User: The target is a DNA-binding response regulator from Paracoccus, possibly just one domain of it, and the binder is a nanobody.

Target sequence: MQLDILMIEDEVNIAEAVRFILTRAGWRVDLHGDGDGAIQIIRTQRPRLLILDLMLPNRSGAEILAELRQDADPELAAMPVLMLTARGQVGDAGGQADAVLSKPFDNDDLRAMVRKMLS

Starting nanobody: ELQLVESGGGLVQAGGSLTVSCAASGFTISSAIMGWSRQAPGKERELVAGIDFGGDTTYADTVKGRFTISRDNAKNTLYLQMNSLKPEDTAMYYCARLMLDVGTGRFTPIYWGQGTQVTVSG

In silico complex, binder last:
């Protein structure tokens, strides 16, 4: 079975809250807490949607996304990405994400956007 | 490799109709936010129509009621049907993949094709 959502987020409280919200909405969600190893997990799990924090230890979300968009496999390169950013950093995400959501965010906005990106 | 290839532009009389197309390769357009921008000489690029993941559409006020964005997922092709064309619609029309800022509702092009010229004679 294909994973619906892979979330890469080092803040455990945010990651678990997001997993709770999205799992209760019926999606299969997995977490990874570090920029290191993230691209390998993305390539292996091939989630339908990647939720990617910009600020990660060891390797930033922007670096991961740039590598993903340059992948030779067009399915990986075109993977739907929702970037999580700090307020005021939307333009710094590099413009390669499909959508950006500033922290803190409304749970209803998160659910609605994920539902649209997975539809 | 990701590509957007526009076609269907041309010369049309004011009041006429024209459909432009965008063939996408390297990704599935139904998994993306897509749009049409246009740029007349000496003017800024303007987003005229968008269609999101769920098929919800948006239009610039200058084209609302006259233009219709649609997609054919089986052909991986985006369309813009333009009716009641006016000389001010003359522009290069670009197919684009868009990014959405959820908090503001703004769309920003991620990348776009080479464009197709639409010329409306009066």
């Amino acid at each position: 079975m294909q994973l619906d959502i892979l979330m890469i987020e080092d803040e455990v409280n945010i990651a678990e809250a997001v997993r709770f919200i999205l799992t209760r909405a019926g999606w299969r969600v997995d977490l990874h807490g570090d920029g290191d190893g993230a691209i390998q997990i993305i390539r292996t799990q091939r989630p339908r949607l990647l939720i990617l924090d910009l600020m990660l230890p060891n390797r930033s979300g922007a670096e991961i996304l740039a590598e993903l968009r340059q992948d030779a496999d067009p399915e990986l390169a075109a993977m739907p990405v929702l970037m999580l950013t700090a307020r005021g950093q939307v333009g710094d995400a590099g413009g390669q994400a499909d959508a950006v959501l500033s922290k803190p965010f409304d749970n209803d906005d998160l659910r609605a956007m994920v539902r649209k990106m997975l539809s | 490799e990701l590509q957007l290839v526009e076609s269907g532009g041309g010369l049309v009389q004011a009041g006429g109709s024209l459909t432009v197309s965008c063939a996408a390769s390297g990704f599935t357009i139904s998994s993306a936010i897509m749009g049409w921008s246009r740029q007349a000489p000496g003017k800024e690029r303007e987003l005229v129509a968008g269609i999101d993941f769920g098929g919800d559409t948006t239009y610039a006020d200058t084209v609302k009621g006259r233009f219709t964005i649609s997609r054919d997922n089986a052909k991986n092709t985006l369309y813009l049907q333009m009716n009641s064309l006016k000389p001010e619609d003359t522009a290069m029309y670009y197919c684009a993949r868009l990014m959405l800022d959820v908090g503001t509702g703004r769309f920003t092009p991620i990348y776009w094709g080479q464009g197709t010229q639409v010329t409306v004679s009066g």

How does this design sit on the target?

Expert: The structures and the effects on binding described here all come from computational prediction, with no laboratory measurement behind them. Residues are numbered sequentially along each chain, without an antibody numbering scheme.

The nanobody's CDR3 runs along a target strand. Binder L100 makes backbone hydrogen bonds with target D98 and V100, binder V102 does so with target V100, and both rest against target M113. Binder M99 and D101 also lie along this stretch, while R97 forms a salt bridge with target D98 and I110 meets target Q96.

In CDR2, F53 covers the target's helical residues M113, K116 and M117, and binder D52 and D56 form salt bridges with that lysine. In CDR1, F27 touches target A78.

User: Call the best design so far the parent. What does the substitution M99R do in the first trial?

Expert: Binder M99, in CDR3, lies against target A97, D98 and V100. With arginine the modelled interaction gets stronger, and this variant becomes the parent. R99 contacts target G94, A97, A99 and V100 and hydrogen bonds to the backbone of G95. Its long stem probably preserves packing while its tip gives the target loop a hydrogen bond donor that methionine lacks.

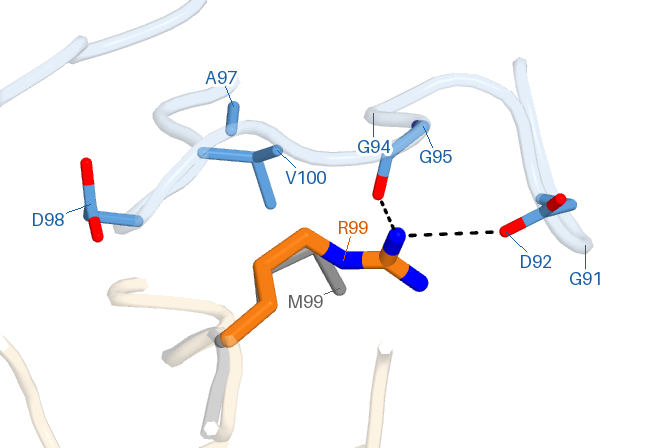
M99R near target G94, G95, A97 and V100, with the old side chain gray, the new one orange and target residues blue. Here and below, any dashes link polar atoms that lie close in one sampled model; the text counts only contacts that most of the models share.

User: What about T104S, further along CDR3?

Expert: Binder T104 has no consistent contact with the target. The modelled interaction is essentially unchanged, so the parent keeps threonine. Serine finds no partner either, which may explain the indifference, although binder F53 loses a contact with target D98.

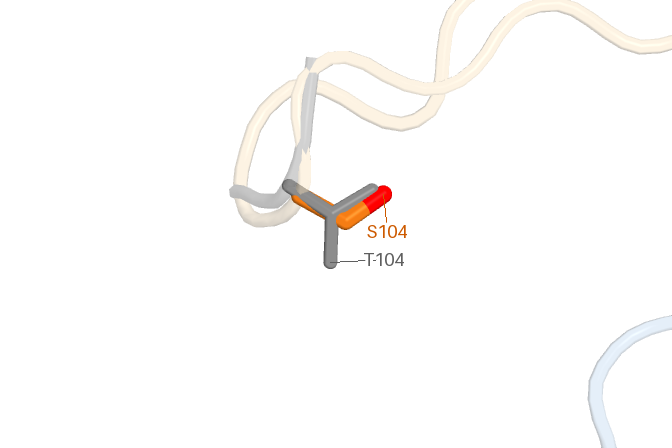
T104S, with no target residue close enough to draw.

User: And D101V?

Expert: In the parent, CDR3's D101 rests on target V100. Valine makes the modelled interaction much weaker and is dropped. The variant has no reliably predicted position on the target. Aspartate might support the loop's shape, but its contacts alone do not explain so large a loss.

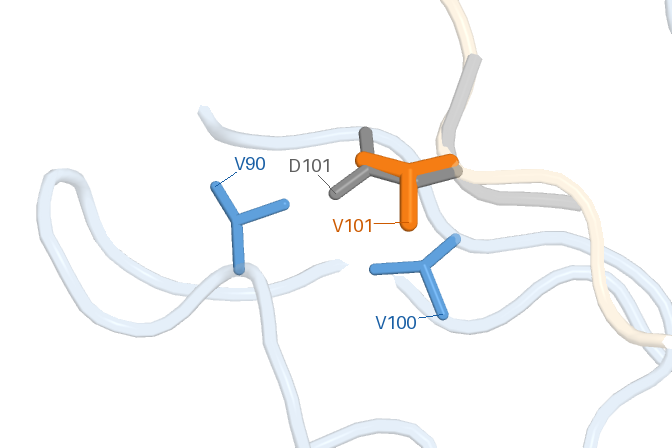
D101V beside target V90 and V100.

User: How does R99V fare?

Expert: Binder R99 touches target G94, A97, A99 and V100 and bonds to the G95 backbone. The modelled interaction weakens sharply, so arginine stays. No dependable pose emerges, plausibly because short, branched valine can neither reach as far along the target loop nor donate that hydrogen bond.

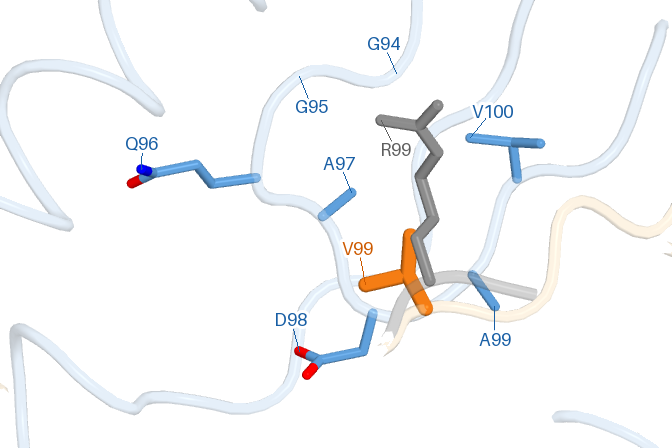
R99V laid onto the parent's pose, near target G94, G95, A97 and V100.

User: What happens with I33Y in CDR1?

Expert: Binder I33 only grazes target D98. The modelled interaction stays about level, and isoleucine remains. Tyrosine sits more fully against target D98, but binder F53 loses its own contact there, so one contact may simply replace another.

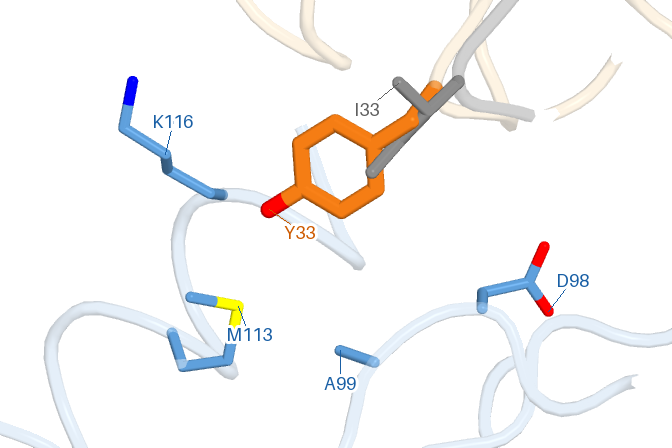
I33Y with target D98, A99, M113 and K116.

User: And F53W in CDR2?

Expert: In this parent, binder F53 contacts target D98, M113 and M117. Tryptophan strengthens the modelled interaction and is carried forward. It keeps those partners and adds target K116, while binder L2 gains a contact with target A77. The larger ring probably covers more of the surface formed by the methionines and the lysine's hydrocarbon stem.

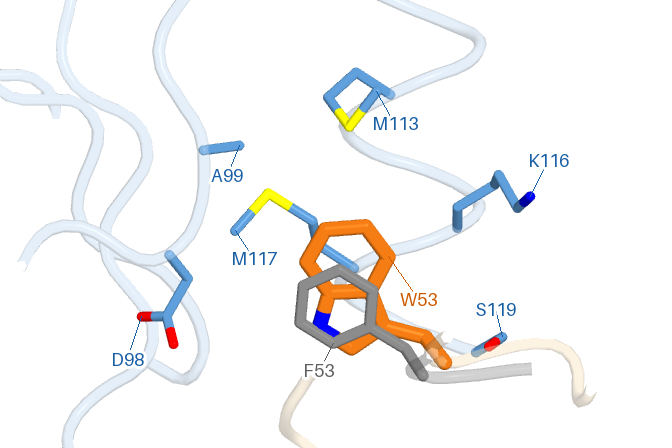
F53W among target D98, M113, K116 and M117.

User: What does V102Y do?

Expert: CDR3's V102 nestles against target V100, L101 and M113, with a backbone bond to V100. The modelled interaction gets weaker, so valine is retained. Tyrosine keeps the backbone bond and adds a hydrogen bond to target D109, but gives up packing against V100. Compact valine apparently fits better, and the new polar contact does not seem to compensate.

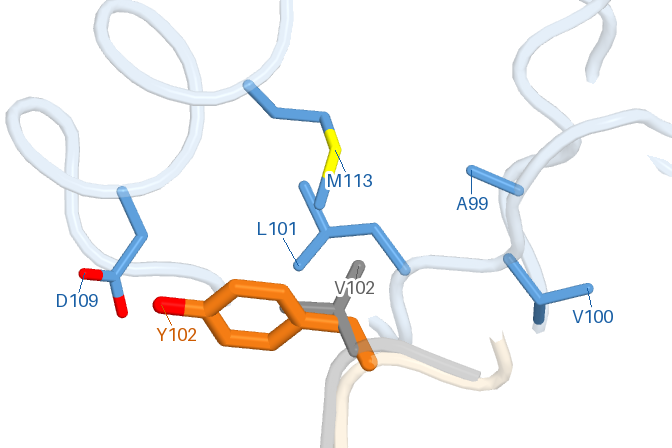
V102Y near target V100, L101, D109 and M113.

User: What if W53Y and G54T come together?

Expert: In CDR2, W53 covers target D98, M113, K116 and M117, while G54 brushes target S119. The pair weakens the modelled interaction, and neither is kept. Binder T54 reaches target K116, but Y53 retains only target K116 and M117. Binder L2 also loses target A77, and binder V102 loses its packing against target V100. The smaller ring could be responsible, though this trial cannot separate the substitutions.

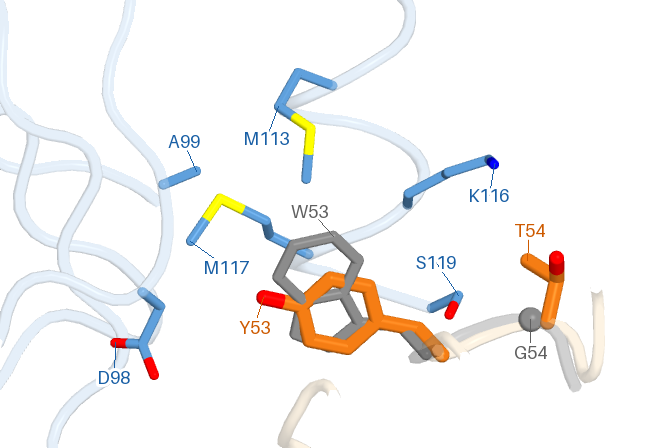
W53Y and G54T near target M113, K116, M117 and S119.

User: How about R99L?

Expert: Binder R99 lies along target G94 and A97 through V100, bonding to the G95 backbone. With leucine the modelled interaction is far weaker, and the parent stands. The nanobody cannot be placed with confidence, which suggests that hydrophobic bulk is no replacement for arginine's reach and polar tip.

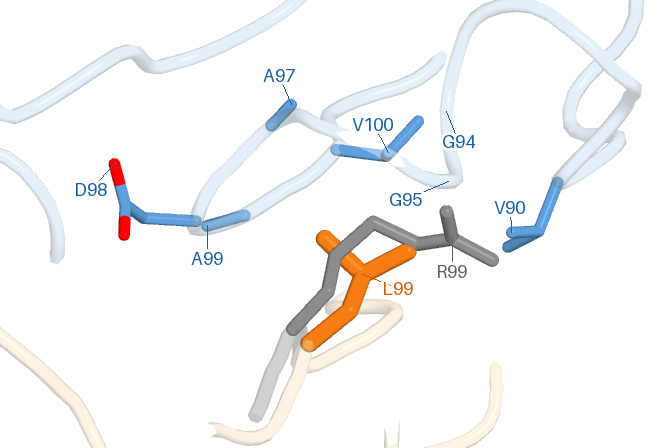
R99L with target G94, G95, A97, D98 and V100.

User: What comes of S31R together with G103N?

Expert: CDR1's S31 lightly touches target P80, and CDR3's G103 skims target V100. Together the substitutions give a stronger modelled interaction, and both enter the parent. Binder R31 lies against target P80, while binder N103 hydrogen bonds to the backbone and side chain of target S102. Either added contact could help, so neither gets sole credit.

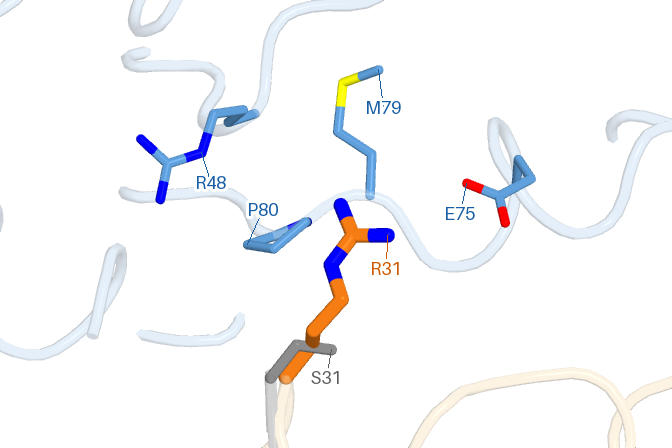
S31R near target R48, E75, M79 and P80.

User: And I33V combined with N103G?

Expert: Binder I33 has a marginal contact with target D98, and binder N103 bonds to target S102. There is little change in the modelled interaction, so the parent keeps I33 and N103. Valine still only grazes target D98, and glycine loses the S102 bonds. Those bonds may therefore contribute little, unless valine masks their loss.

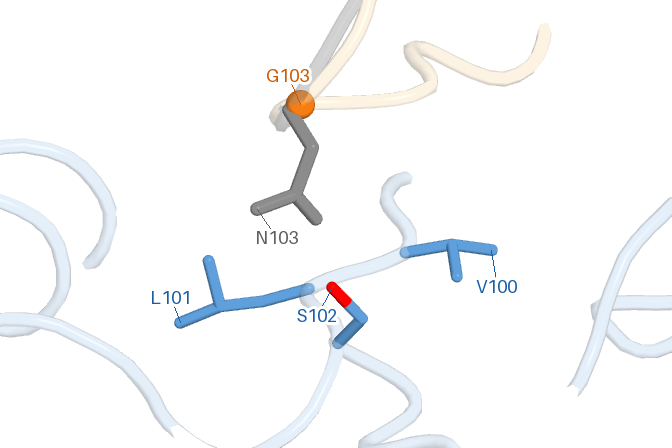
N103G beside target V100, L101 and S102.

User: What does I110Q do?

Expert: Binder I110, late in CDR3, leans on target Q96. The modelled interaction becomes much weaker, and isoleucine stays. Glutamine still touches target Q96. Elsewhere, binder R99 loses target V100 and binder W53 gains a backbone hydrogen bond to target S119. These shifts do not readily explain the size of the loss, though a nonpolar residue here may help hold CDR3 in place.

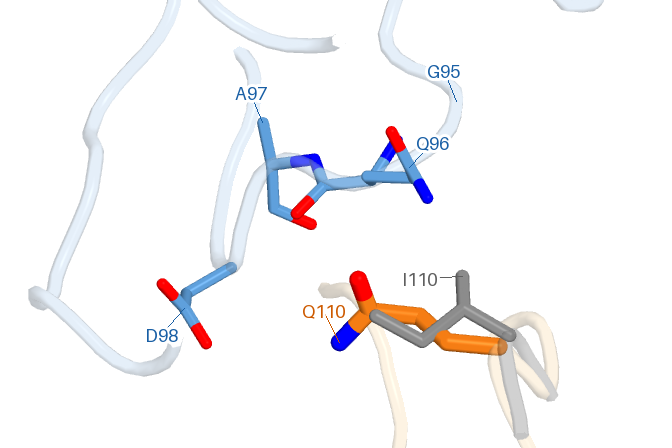
I110Q near target G95, Q96, A97 and D98.

User: How does R99V behave in the current parent?

Expert: Binder R99 now has a salt bridge to target D92 alongside its earlier contacts. Valine again leaves the modelled interaction far weaker and is discarded. No trustworthy placement results, consistent with a need for length and polar bonding at this position.

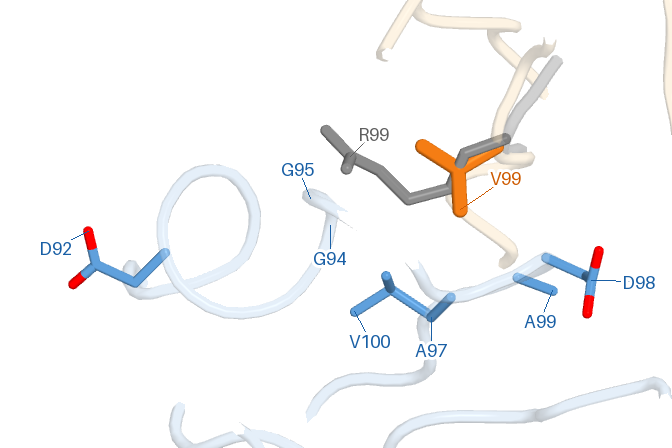
R99V with target D92, G94, G95, A97 and V100.

User: And N103D?

Expert: Binder N103 hydrogen bonds to target S102 at both backbone and side chain. The modelled interaction holds roughly steady, and asparagine remains. Aspartate makes the same bonds, probably because it is similar in size and also accepts hydrogen bonds.

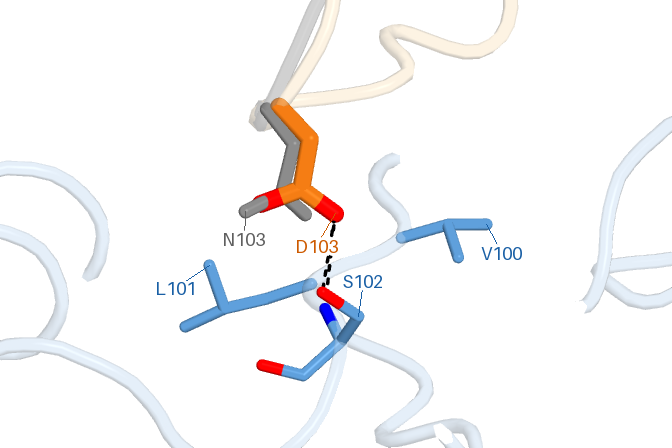
N103D beside target V100, L101 and S102.

User: What about G26M with R99L?

Expert: CDR1's G26 is just within reach of target P74 and A78, while binder R99 engages target D92, G94, G95 and A97 through V100. The modelled interaction comes out weaker, so neither is adopted. Binder M26 rests on target P74. Binder L99 keeps target A97 through V100 but loses D92, G94 and G95, the likely cost. The drop is milder than with R99L alone, but the parent has changed too, so methionine cannot be credited.

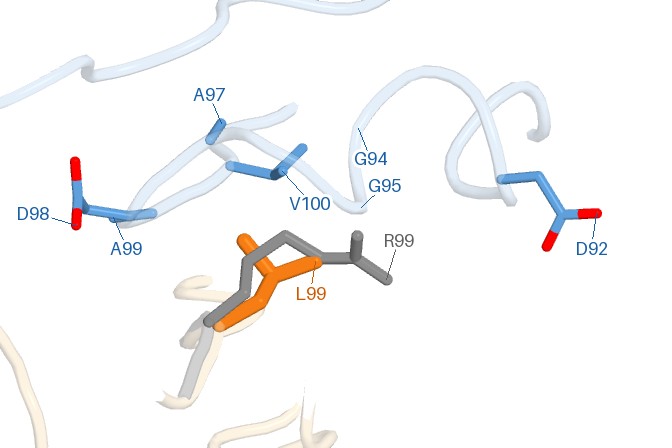
R99L near target D92, G94, G95 and A97 through V100.

User: What happens with R97Y?

Expert: CDR3's R97 forms a salt bridge with target D98 but also sits near the like charge of target R69. Tyrosine greatly weakens the modelled interaction, and arginine is kept. The variant has no well-defined pose. The salt bridge may outweigh any repulsion, or the ring may fit poorly.

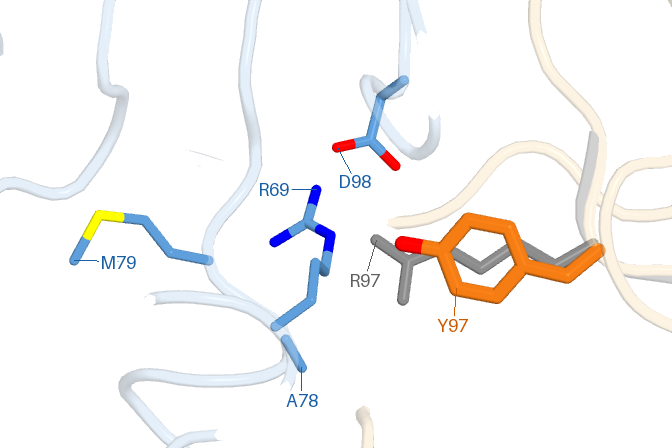
R97Y laid onto the parent's pose, with target R69, A78, M79 and D98.

User: And G26D?

Expert: Binder G26 makes only glancing contact with target P74 and A78. The modelled interaction gets stronger, and D26 joins the parent. Aspartate settles against target P74, while binder R31 loses its contact with target P80. A side chain may fill space that glycine leaves open, but no salt bridge appears to explain a preference for negative charge.

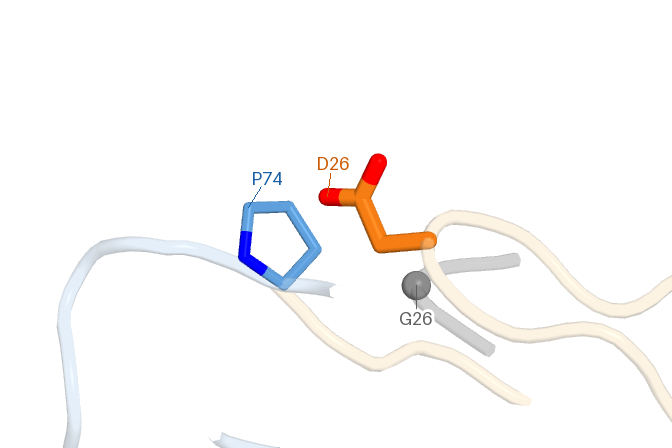
G26D beside target P74.

User: What does W53Y do by itself?

Expert: Binder W53 lies across target M113, K116 and M117. With tyrosine the modelled interaction is weaker, so tryptophan stays. Y53 touches the same residues, so the difference probably lies in how fully it covers them. Both phenylalanine and tyrosine fall short of the larger ring here.

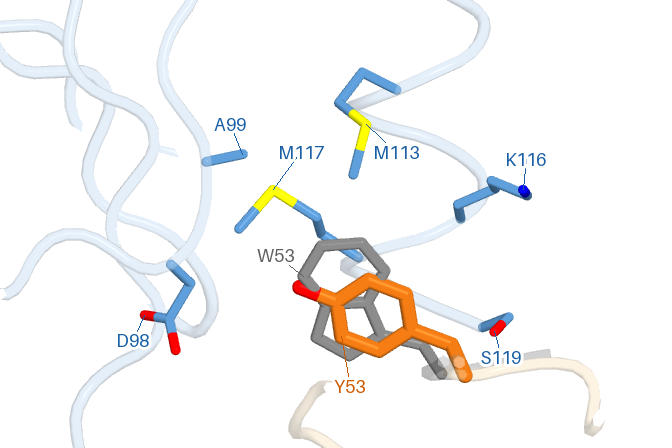
W53Y among target D98, M113, K116 and M117.

User: Which design ranks best overall?

Expert: It is the variant carrying G26D, S31R, F53W, M99R and G103N. Its modelled interaction is much stronger than the starting design's, and its interface is predicted with confidence.

Final sequence: ELQLVESGGGLVQAGGSLTVSCAASDFTISRAIMGWSRQAPGKERELVAGIDWGGDTTYADTVKGRFTISRDNAKNTLYLQMNSLKPEDTAMYYCARLRLDVNTGRFTPIYWGQGTQVTVSG

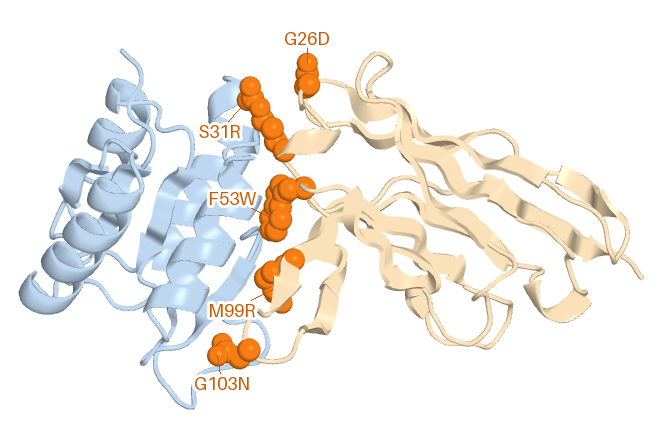
The whole final complex, with the target pale blue, the binder pale orange and side chains that differ from the start as orange spheres.

User: What does this target want from a binder?

Expert: The predictions favor a CDR3 that pairs its backbone with target D98 and V100 through binder L100 and V102, with compact valine preferred to tyrosine at 102. Around that pairing, they favor binder R97 beside target D98, and binder R99 reaching target D92 and the G95 backbone. On the target helix bearing M113, K116 and M117, they favor a broad tryptophan at binder 53. Binder D52 and D56 pair with that lysine, although no trial varies them.

At the edges, binder D26 helps the modelled interaction, as do R31 and N103 taken together, while binder positions 33, 103 and 104 tolerate the alternatives tried. The substitutions to avoid in the binder are valine or leucine at 99, tyrosine at 53, 97 or 102, valine at 101 and glutamine at 110. The last two show that a residue with modest target contacts can still matter greatly to predicted binding.